Mutants of a minibinder against an NB-ARC domain-containing protein

The target was an NB-ARC domain-containing protein from lamiids, or possibly one domain of it.

Target sequence: MGTLEKLPNLRRLGLHLESFLGQEMICHSMGFPQLKHLWLEDLGDLKQWKVDEGAIPKLSSLRIEYCEKLEMIPDGLRYVTTLKEVSLAGMPEEFNNRVRIVNGKQGQDYHKISHVPSINIRSEWSS

Starting binder sequence: MSKKLIFEDKDFGMKIYYNKEKDVVELYGYKYGIFMEFEKIDAKRLKKVIEAYKEFVIENILENQ

Backbone model:
Amino acid sequence: MGTLEKLPNLRRLGLHLESFLGQEMICHSMGFPQLKHLWLEDLGDLKQWKVDEGAIPKLSSLRIEYCEKLEMIPDGLRYVTTLKEVSLAGMPEEFNNRVRIVNGKQGQDYHKISHVPSINIRSEWSS
Amino acid sequence: MSKKLIFEDKDFGMKIYYNKEKDVVELYGYKYGIFMEFEKIDAKRLKKVIEAYKEFVIENILENQ
Repeated sequence: MGTLEKLPNLRRLGLHLESFLGQEMICHSMGFPQLKHLWLEDLGDLKQWKVDEGAIPKLSSLRIEYCEKLEMIPDGLRYVTTLKEVSLAGMPEEFNNRVRIVNGKQGQDYHKISHVPSINIRSEWSS
Repeated sequence: MSKKLIFEDKDFGMKIYYNKEKDVVELYGYKYGIFMEFEKIDAKRLKKVIEAYKEFVIENILENQ
């Protein structure tokens, strides 16, 4: 994320379509220190998103939509205790099943956001 | 209605507005689908924001990471 994640006053960030063409996105420790809202949409080549412990420490709202190759939510979200809302839409069903409870069993990634009061997962791509 | 354009760079597809109602600075990277909102910032910080946006575009879009 380079110099962008070091900006001290960035509160809301939206990355859509051609805004990030890499396969891996990394939010480093102490990066995005004041970021409260993050929206990732239609990042068609993104496969891995990593969040280091101490990154995005004030994030309140996370929205991920139509990132068809993204494999999982980052483990580091478990450390983002300020997170109040996670919204997923148009994500692969395999991705969704990792973060929800299926047949009474927690998905592999559920623990990463189990502290979040509001989790909305919509599997419809034309919602 | 209460937004004032304060900077534009057409080559990088960027417009920056001051939003009076929210007392924030908004950056629209309209060529690339980028949106940023900053707490009220002064001219020195605005220059840093512009530089960071251009670096981001070069590294993450133009260079095809």

None of these binders was made or assayed, and all structures and binding effects are computed predictions.

The first mutant carried Y32L, R45H and N60R. In the starting binder, loop residue Tyr32 formed a backbone hydrogen bond with target Ser19. On the binder's helix, Arg45 hydrogen-bonded to target Asn9, and Asn60 touched target Phe20 and Leu21. The calculation disfavored the combination. Arg60 formed a salt bridge with target Glu18 but gave up Phe20 and the backbone bond to Leu21, while His45 hardly reached Asn9. These losses may have outweighed the new contacts, although Leu32 could also have contributed.

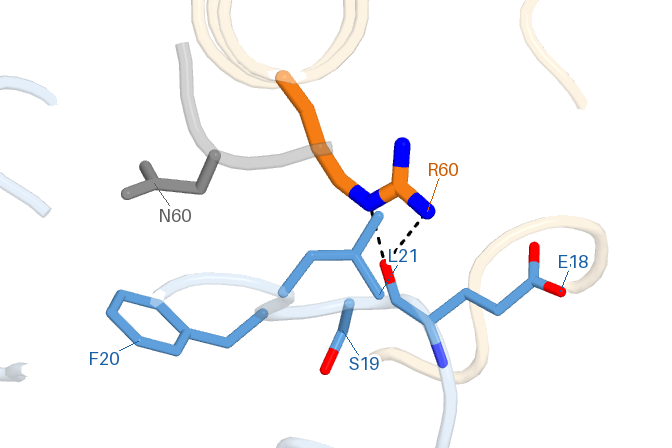
N60R beside target Glu18, Ser19, Phe20 and Leu21, with the old side chain in gray, the new one in orange and target residues in blue. The close-ups each come from a single predicted structure, whose polar contacts are dashed; only those that persist from model to model count as bonds in the text.

F38V changed a residue on the binder's fourth strand whose ring lay against target Leu7, Asn9 and Leu10. This mutant was predicted to bind more weakly than the starting design. Valine no longer reached Leu7, and binder Met36 lost contact with target Leu13. The shorter side chain probably left this hydrophobic patch underfilled.

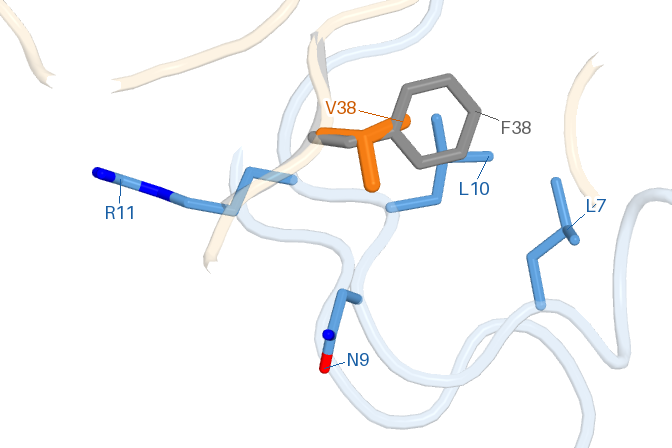
F38V with target Leu7, Asn9, Leu10 and Arg11.

E37R, R45F and F56R were tried together. Binder Glu37, on the fourth strand, had a salt bridge with target Arg12, and Arg45 bonded to target Asn9. Phe56, on the helix, sat among target Met1, Leu4, Leu15 and Phe20. The changes were predicted to destabilize the complex severely. No reliable bound arrangement emerged, so new contacts could not be assigned. Plausible causes included a positive charge facing the target's arginines and another entering a hydrophobic cluster.

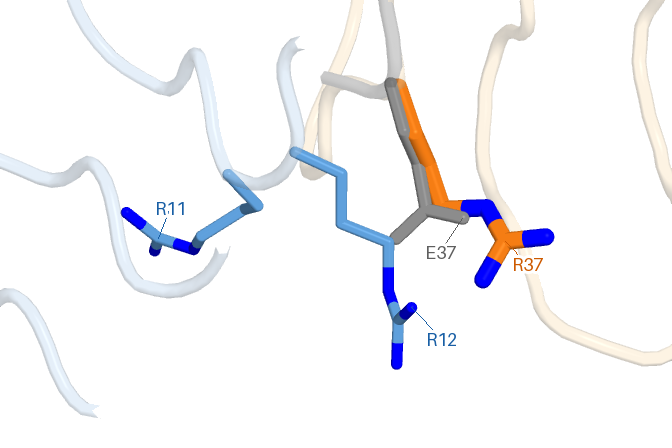
E37R with target Arg11 and Arg12.

The next mutant combined K31P, F35G and E37I. Binder loop residue Lys31 only brushed target Glu18, strand residue Phe35 paired through its backbone with target Gly14, and Glu37 held its salt bridge to target Arg12. Binding was predicted to diminish. The strand's backbone hydrogen bonds survived, but isoleucine could not form the salt bridge. That loss may have mattered, as may glycine's low preference for strands.

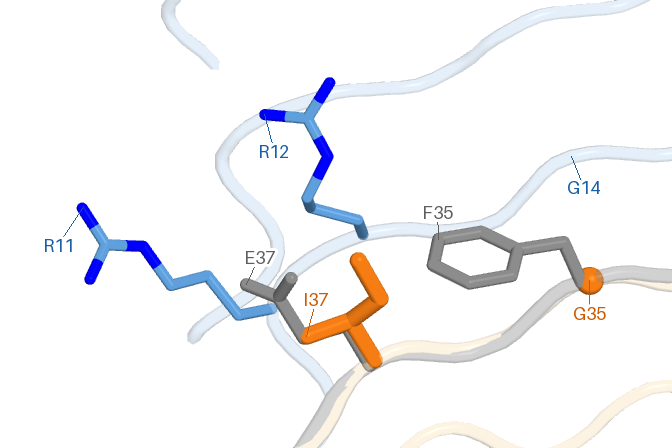
E37I and F35G with target Arg11, Arg12 and Gly14.

F35M, F38H and I61K altered both strand and helix. Binder Phe35 bonded to the backbone of target Gly14, Phe38 covered target Leu7, Asn9 and Leu10, and Ile61 rested on target Ser19 and Leu21. The modelled complex was less stable. Met35 and His38 kept the old contacts, but Lys61 found no lasting partner, and binder Met36 slipped off target Leu13. Putting polar side chains against the target's leucines was a likely cost.

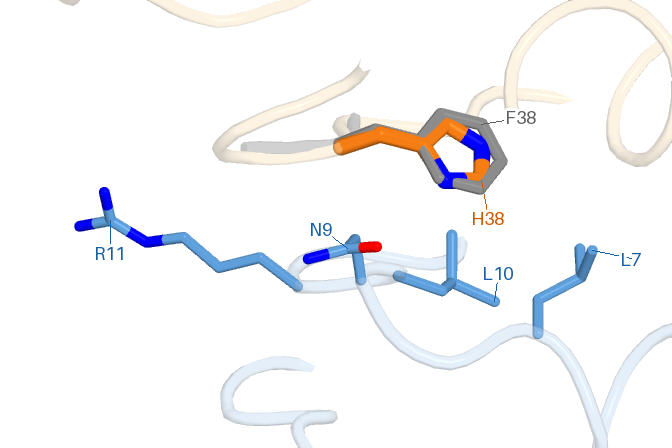
F38H with target Leu7, Asn9, Leu10 and Arg11.

E55Y replaced a glutamate on the binder's helix that hydrogen-bonded to both the backbone and the side chain of target Thr3. The change was disfavored by the calculation. Tyrosine still lay against Thr3 but made neither bond, and binder Phe56 lost target Met1. A new backbone bond from binder Ala52 to Thr3 apparently could not replace the carboxylate as an anchor for this end of the target helix.

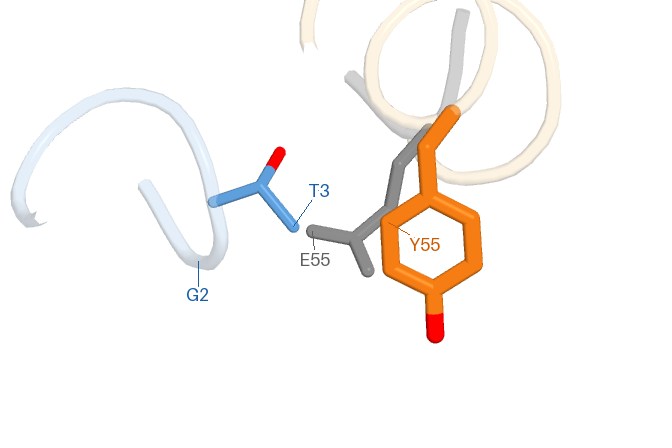
E55Y with target Gly2 and Thr3.

F38T returned to the binder ring that covered target Leu7, Asn9 and Leu10. It was predicted to diminish binding. As with valine, the contact with Leu7 disappeared, along with that between binder Met36 and target Leu13. A polar and a nonpolar side chain of similar shape had produced the same losses, which suggested that the missing ring was responsible.

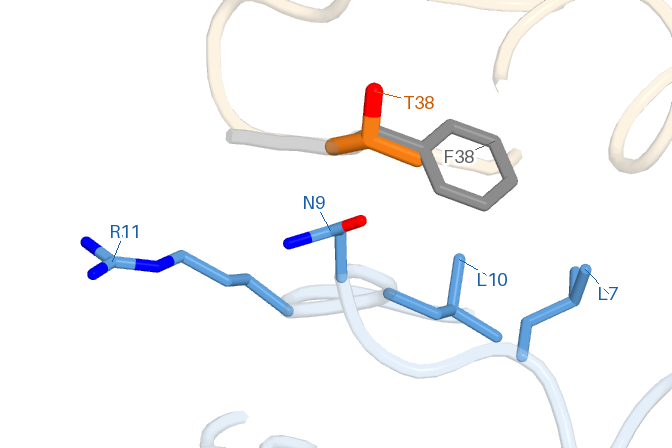
F38T with target Leu7, Asn9, Leu10 and Arg11.

Another mutant carried Y32Q, G33A and K48Y. Binder Tyr32 and the adjoining strand residue Gly33 made backbone bonds to target Ser19 and His16, respectively, while Lys48 on the helix grazed target Leu7. Weaker binding was predicted. Ala33 added packing against His16 and Ser19, and Tyr48 against target Leu7 and Pro8. However, Gln32 let go of the target, and binder Glu55 lost its hydrogen bonds to target Thr3. The extra packing seemed not to repay the lost bonds.

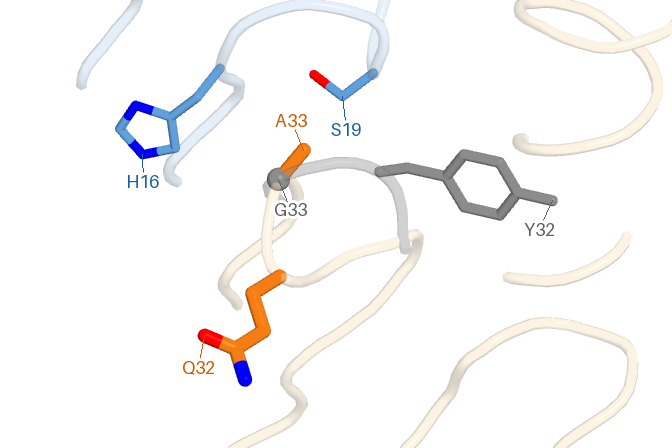
G33A and Y32Q with target His16 and Ser19.

N64W was made with the starting binder still the best design so far. Asn64, at the far end of the helix, touched target Leu21. This change was predicted to boost binding and was carried forward. Tryptophan kept the contact with Leu21 and extended it to target Gly22. Its broad ring probably covered more of this loop, where glycine leaves the backbone accessible.

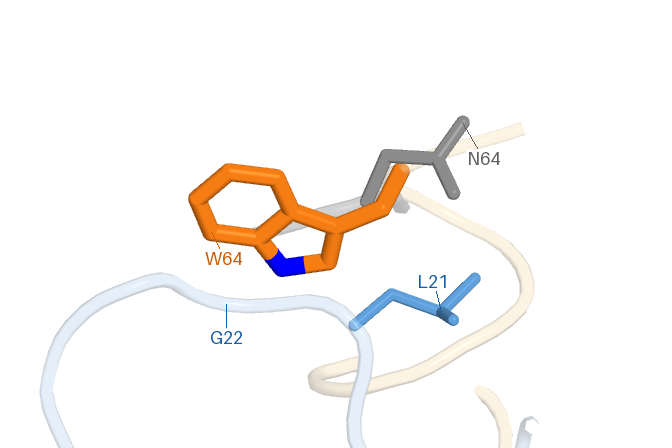
N64W with target Leu21 and Gly22.

K22Q, R45Q and V49A were then added to the Trp64 design. Binder Lys22 sat in a loop near the like charge of target Arg12. On the helix, Arg45 bonded to target Asn9, and Val49 made only marginal contact with target Leu7. The set was predicted to stabilize the complex, and this mutant became the best design so far.

Gln22 had no persistent target contact, Gln45 preserved the bond to Asn9, and Ala49 settled against Leu7. Binder Glu37 also gained a salt bridge with target Arg11. Removing positive charge may have eased repulsion from the target's arginines, and alanine may have let the helix sit closer, but the individual contributions were not separated.

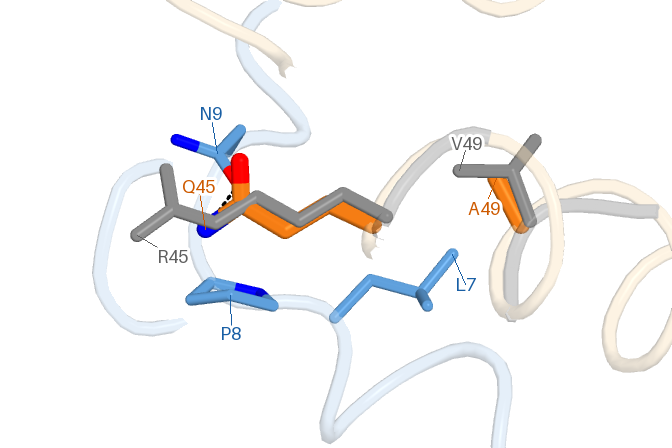
R45Q and V49A with target Leu7, Pro8 and Asn9.

On this new background, F56I replaced the binder ring that reached target Met1, Leu4, Leu15 and Phe20. The mutant was predicted to bind far more weakly. Isoleucine retained only Leu4, and the loss spread along the helix: binder Ala52 left target Leu4, Glu55 lost its bond to the backbone of target Thr3, and Asn60 left target Phe20. Hydrophobicity alone was evidently not enough, and the ring's reach probably helped seat the whole helix.

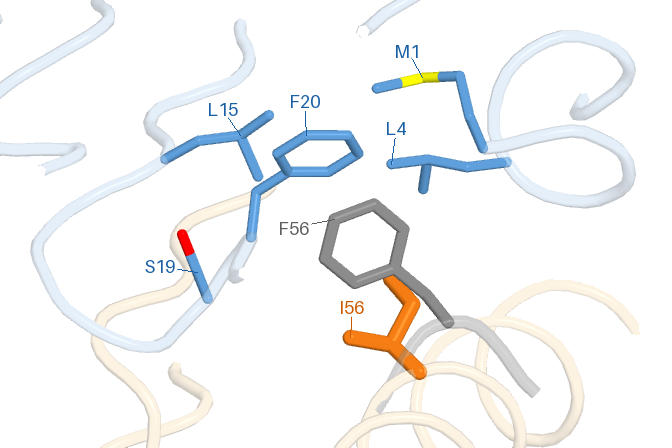
F56I with target Met1, Leu4, Leu15, Ser19 and Phe20.

K40D reversed the charge of a binder loop residue whose backbone hydrogen-bonded to target Asn9. Predicted binding was essentially unchanged, and the change was not kept. Aspartate made the same bond, as might be expected of a contact that did not use the binder's side chain.

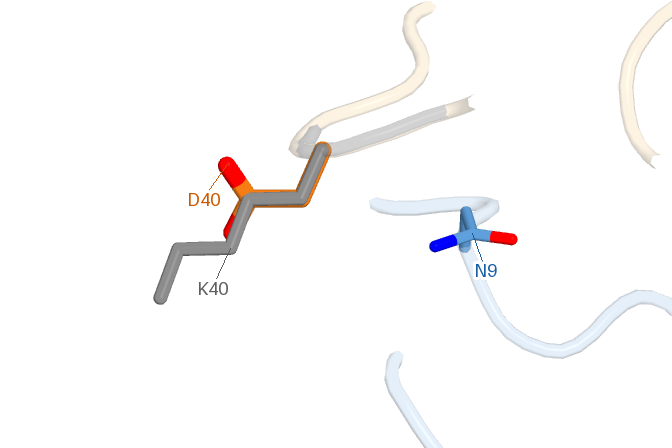
K40D with target Asn9.

Y32L was next tried alone. In the best design so far, binder Tyr32 only skimmed the target loop from His16 to Ser19. The calculation strongly disfavored the change. Leucine packed against target Glu18 and Ser19 and made a backbone bond to Ser19, so the local contacts did not explain the result. Farther away, binder Glu55 lost its hydrogen bonds to target Thr3 and Ala52 lost target Leu4, suggesting that the binder had shifted at the expense of its helix contacts.

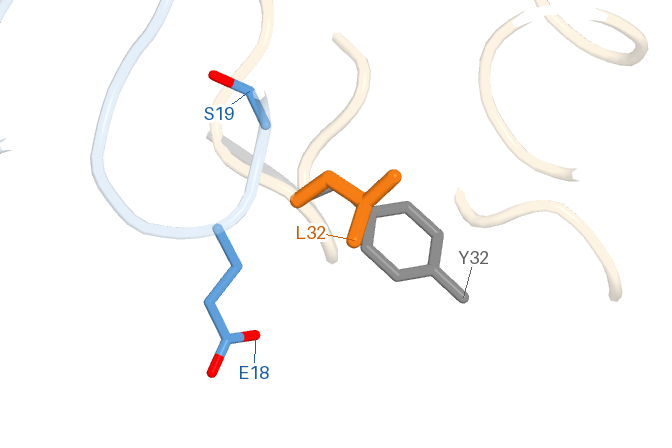
Y32L with target Glu18 and Ser19.

The following mutant combined E37D, Q45L and F56I. Binder Glu37 formed salt bridges with target Arg11 and Arg12, Gln45 bonded to target Asn9, and Phe56 filled the cluster around target Leu4 and Phe20. A large loss of complex stability was predicted. The shorter Asp37 kept its salt bridge only with Arg12, Leu45 traded the Asn9 bond for contact with target Pro8, and Ile56 again reached only Leu4. Since F56I had been very costly alone, the effect of the other changes remained uncertain.

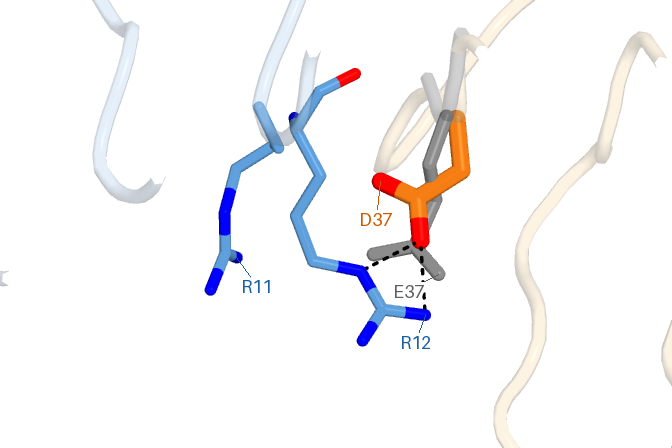
E37D with target Arg11 and Arg12.

M36L changed a binder strand residue nestled among target Leu4, Leu10 and Leu13. The calculation had no clear preference, and methionine was retained. Leucine touched the same residues, suggesting that either medium-sized hydrophobic side chain could fill this space.

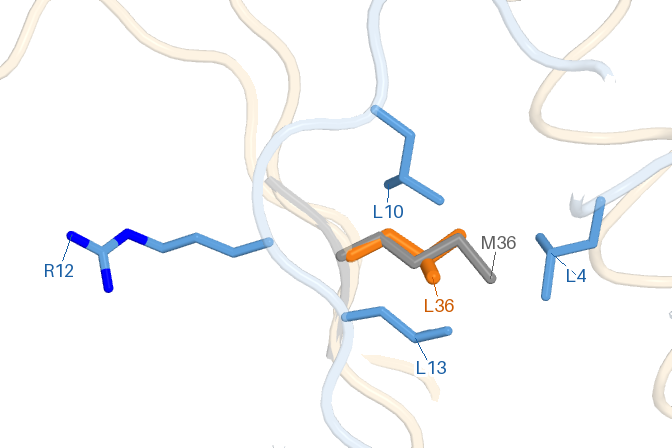
M36L with target Leu4, Leu10, Arg12 and Leu13.

F35Y added a hydroxyl to binder Phe35, which now lay against target Arg12 as well as bonding to the backbone of target Gly14. The mutant was predicted to bind about as tightly as the best design so far and was set aside. Tyrosine preserved these contacts, and its hydroxyl apparently found nothing useful to add.

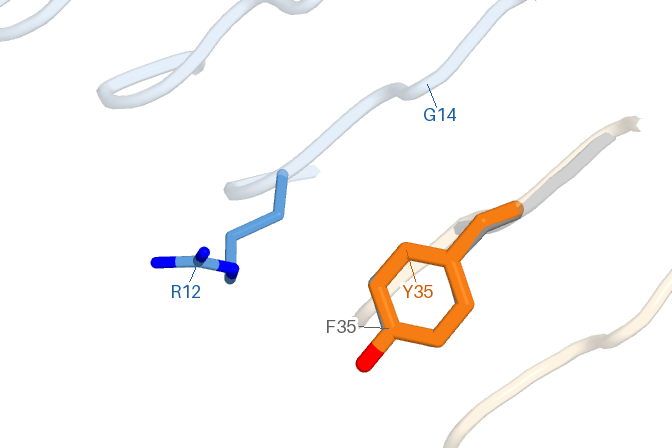
F35Y with target Arg12 and Gly14.

A43P altered a residue near the start of the binder's helix that had no consistent contact with the target. The predicted effect was neutral, so alanine stayed. Proline did not engage the target either. It was probably tolerated because the first turn of a helix does not need the backbone amide hydrogen that proline lacks.

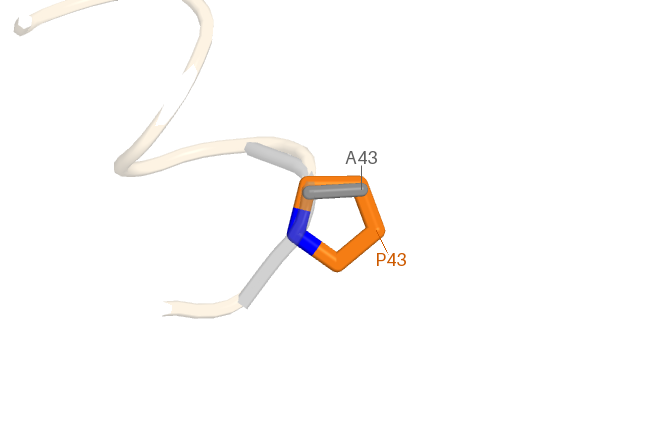
A43P, with no target residue near enough to be drawn.

F35Y was then combined with K48W and I61H. Binder Phe35 contacted target Arg12 and Gly14, Lys48 lightly touched target Leu7, and Ile61 rested on target Ser19. Together the changes were predicted to diminish binding greatly. Trp48 spread over target Lys6, Leu7 and Pro8, and His61 moved to target Glu18 and Leu21. Meanwhile, binder Ala49 and Ala52 lost target Leu7 and Leu4, respectively, and Glu55 lost its bond to the backbone of target Thr3. Because F35Y alone had been neutral, the helix changes were the likelier cause, perhaps by displacing the helix.

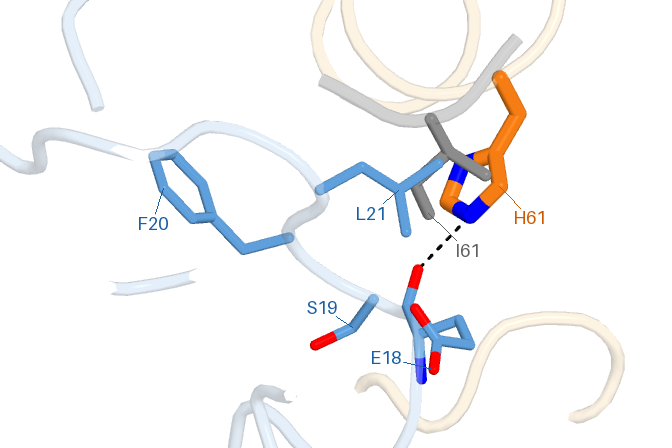
I61H with target Glu18, Ser19, Phe20 and Leu21.

A49L, A52E and W64I all fell on the binder's helix. Ala49 touched target Leu7, Ala52 fitted against target Thr3, Leu4 and Leu7, and Trp64 covered target Leu21 and Gly22. This mutant was predicted to bind much more weakly. Leu49 kept Leu7, and Glu52 hydrogen-bonded to Thr3 but lost Leu4. Binder Glu55 lost its own bonds to Thr3, and Ile64 no longer reached Gly22. Larger side chains may have crowded the closely fitting helix face, while the smaller one at position 64 gave up coverage.

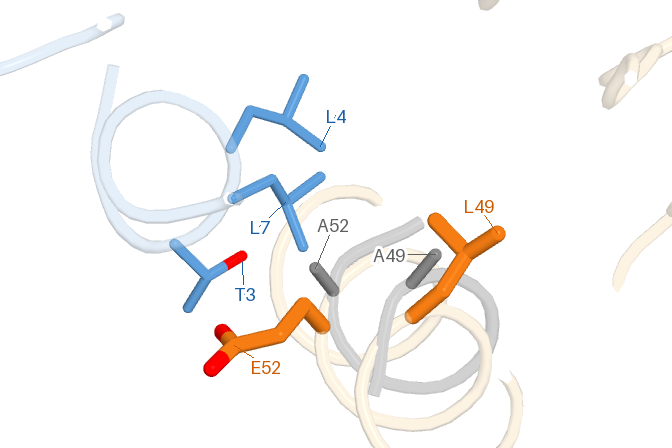
A52E and A49L with target Thr3, Leu4 and Leu7.

The best design overall carried K22Q, R45Q, V49A and N64W. It was predicted to bind far more tightly than the starting binder, and its interface was modelled with confidence.

Final binder sequence: MSKKLIFEDKDFGMKIYYNKEQDVVELYGYKYGIFMEFEKIDAKQLKKAIEAYKEFVIENILEWQ

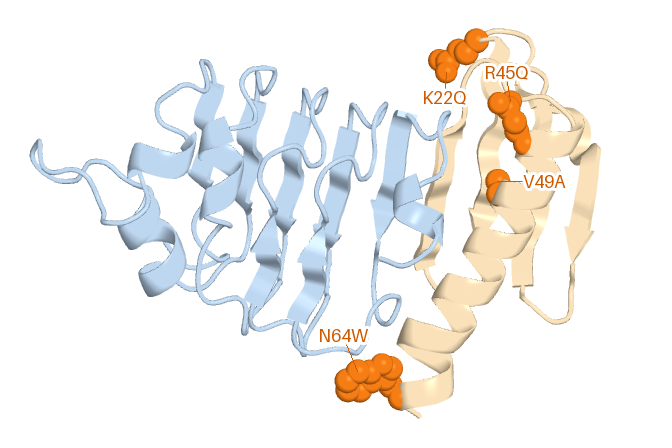
The whole final complex, with the target in pale blue, the binder in pale orange and the side chains that differ from the start as orange spheres.

For this target, the predictions favored a binder that paired the backbone of residues 33 to 39 with the target stretch from Asn9 to His16 and laid a helix alongside. The hydrophobic center called for phenylalanine at binder position 56, among target Met1, Leu4, Leu15 and Phe20, and another at 38, against target Leu7 and Leu10. Methionine or leucine served at 36, and phenylalanine or tyrosine at 35. At the edge, tryptophan at 64 was favored against target Leu21 and Gly22, glutamate at 55 for its hydrogen bonds to target Thr3, and tyrosine at 32 despite its light contact.

Evidence from combined changes was less direct. It pointed to glutamate at binder position 37 facing target Arg11 and Arg12, a neutral residue at 22, glutamine at 45 for target Asn9, alanines at 49 and 52, and isoleucine at 61. The predictions argued against shrinking the rings at 38 and 56 and, more tentatively, against positive charge near the target's arginines or added bulk at 48, 49 and 52. New contacts at the edge were not favored when they came with a looser hold on target Thr3 and Leu4.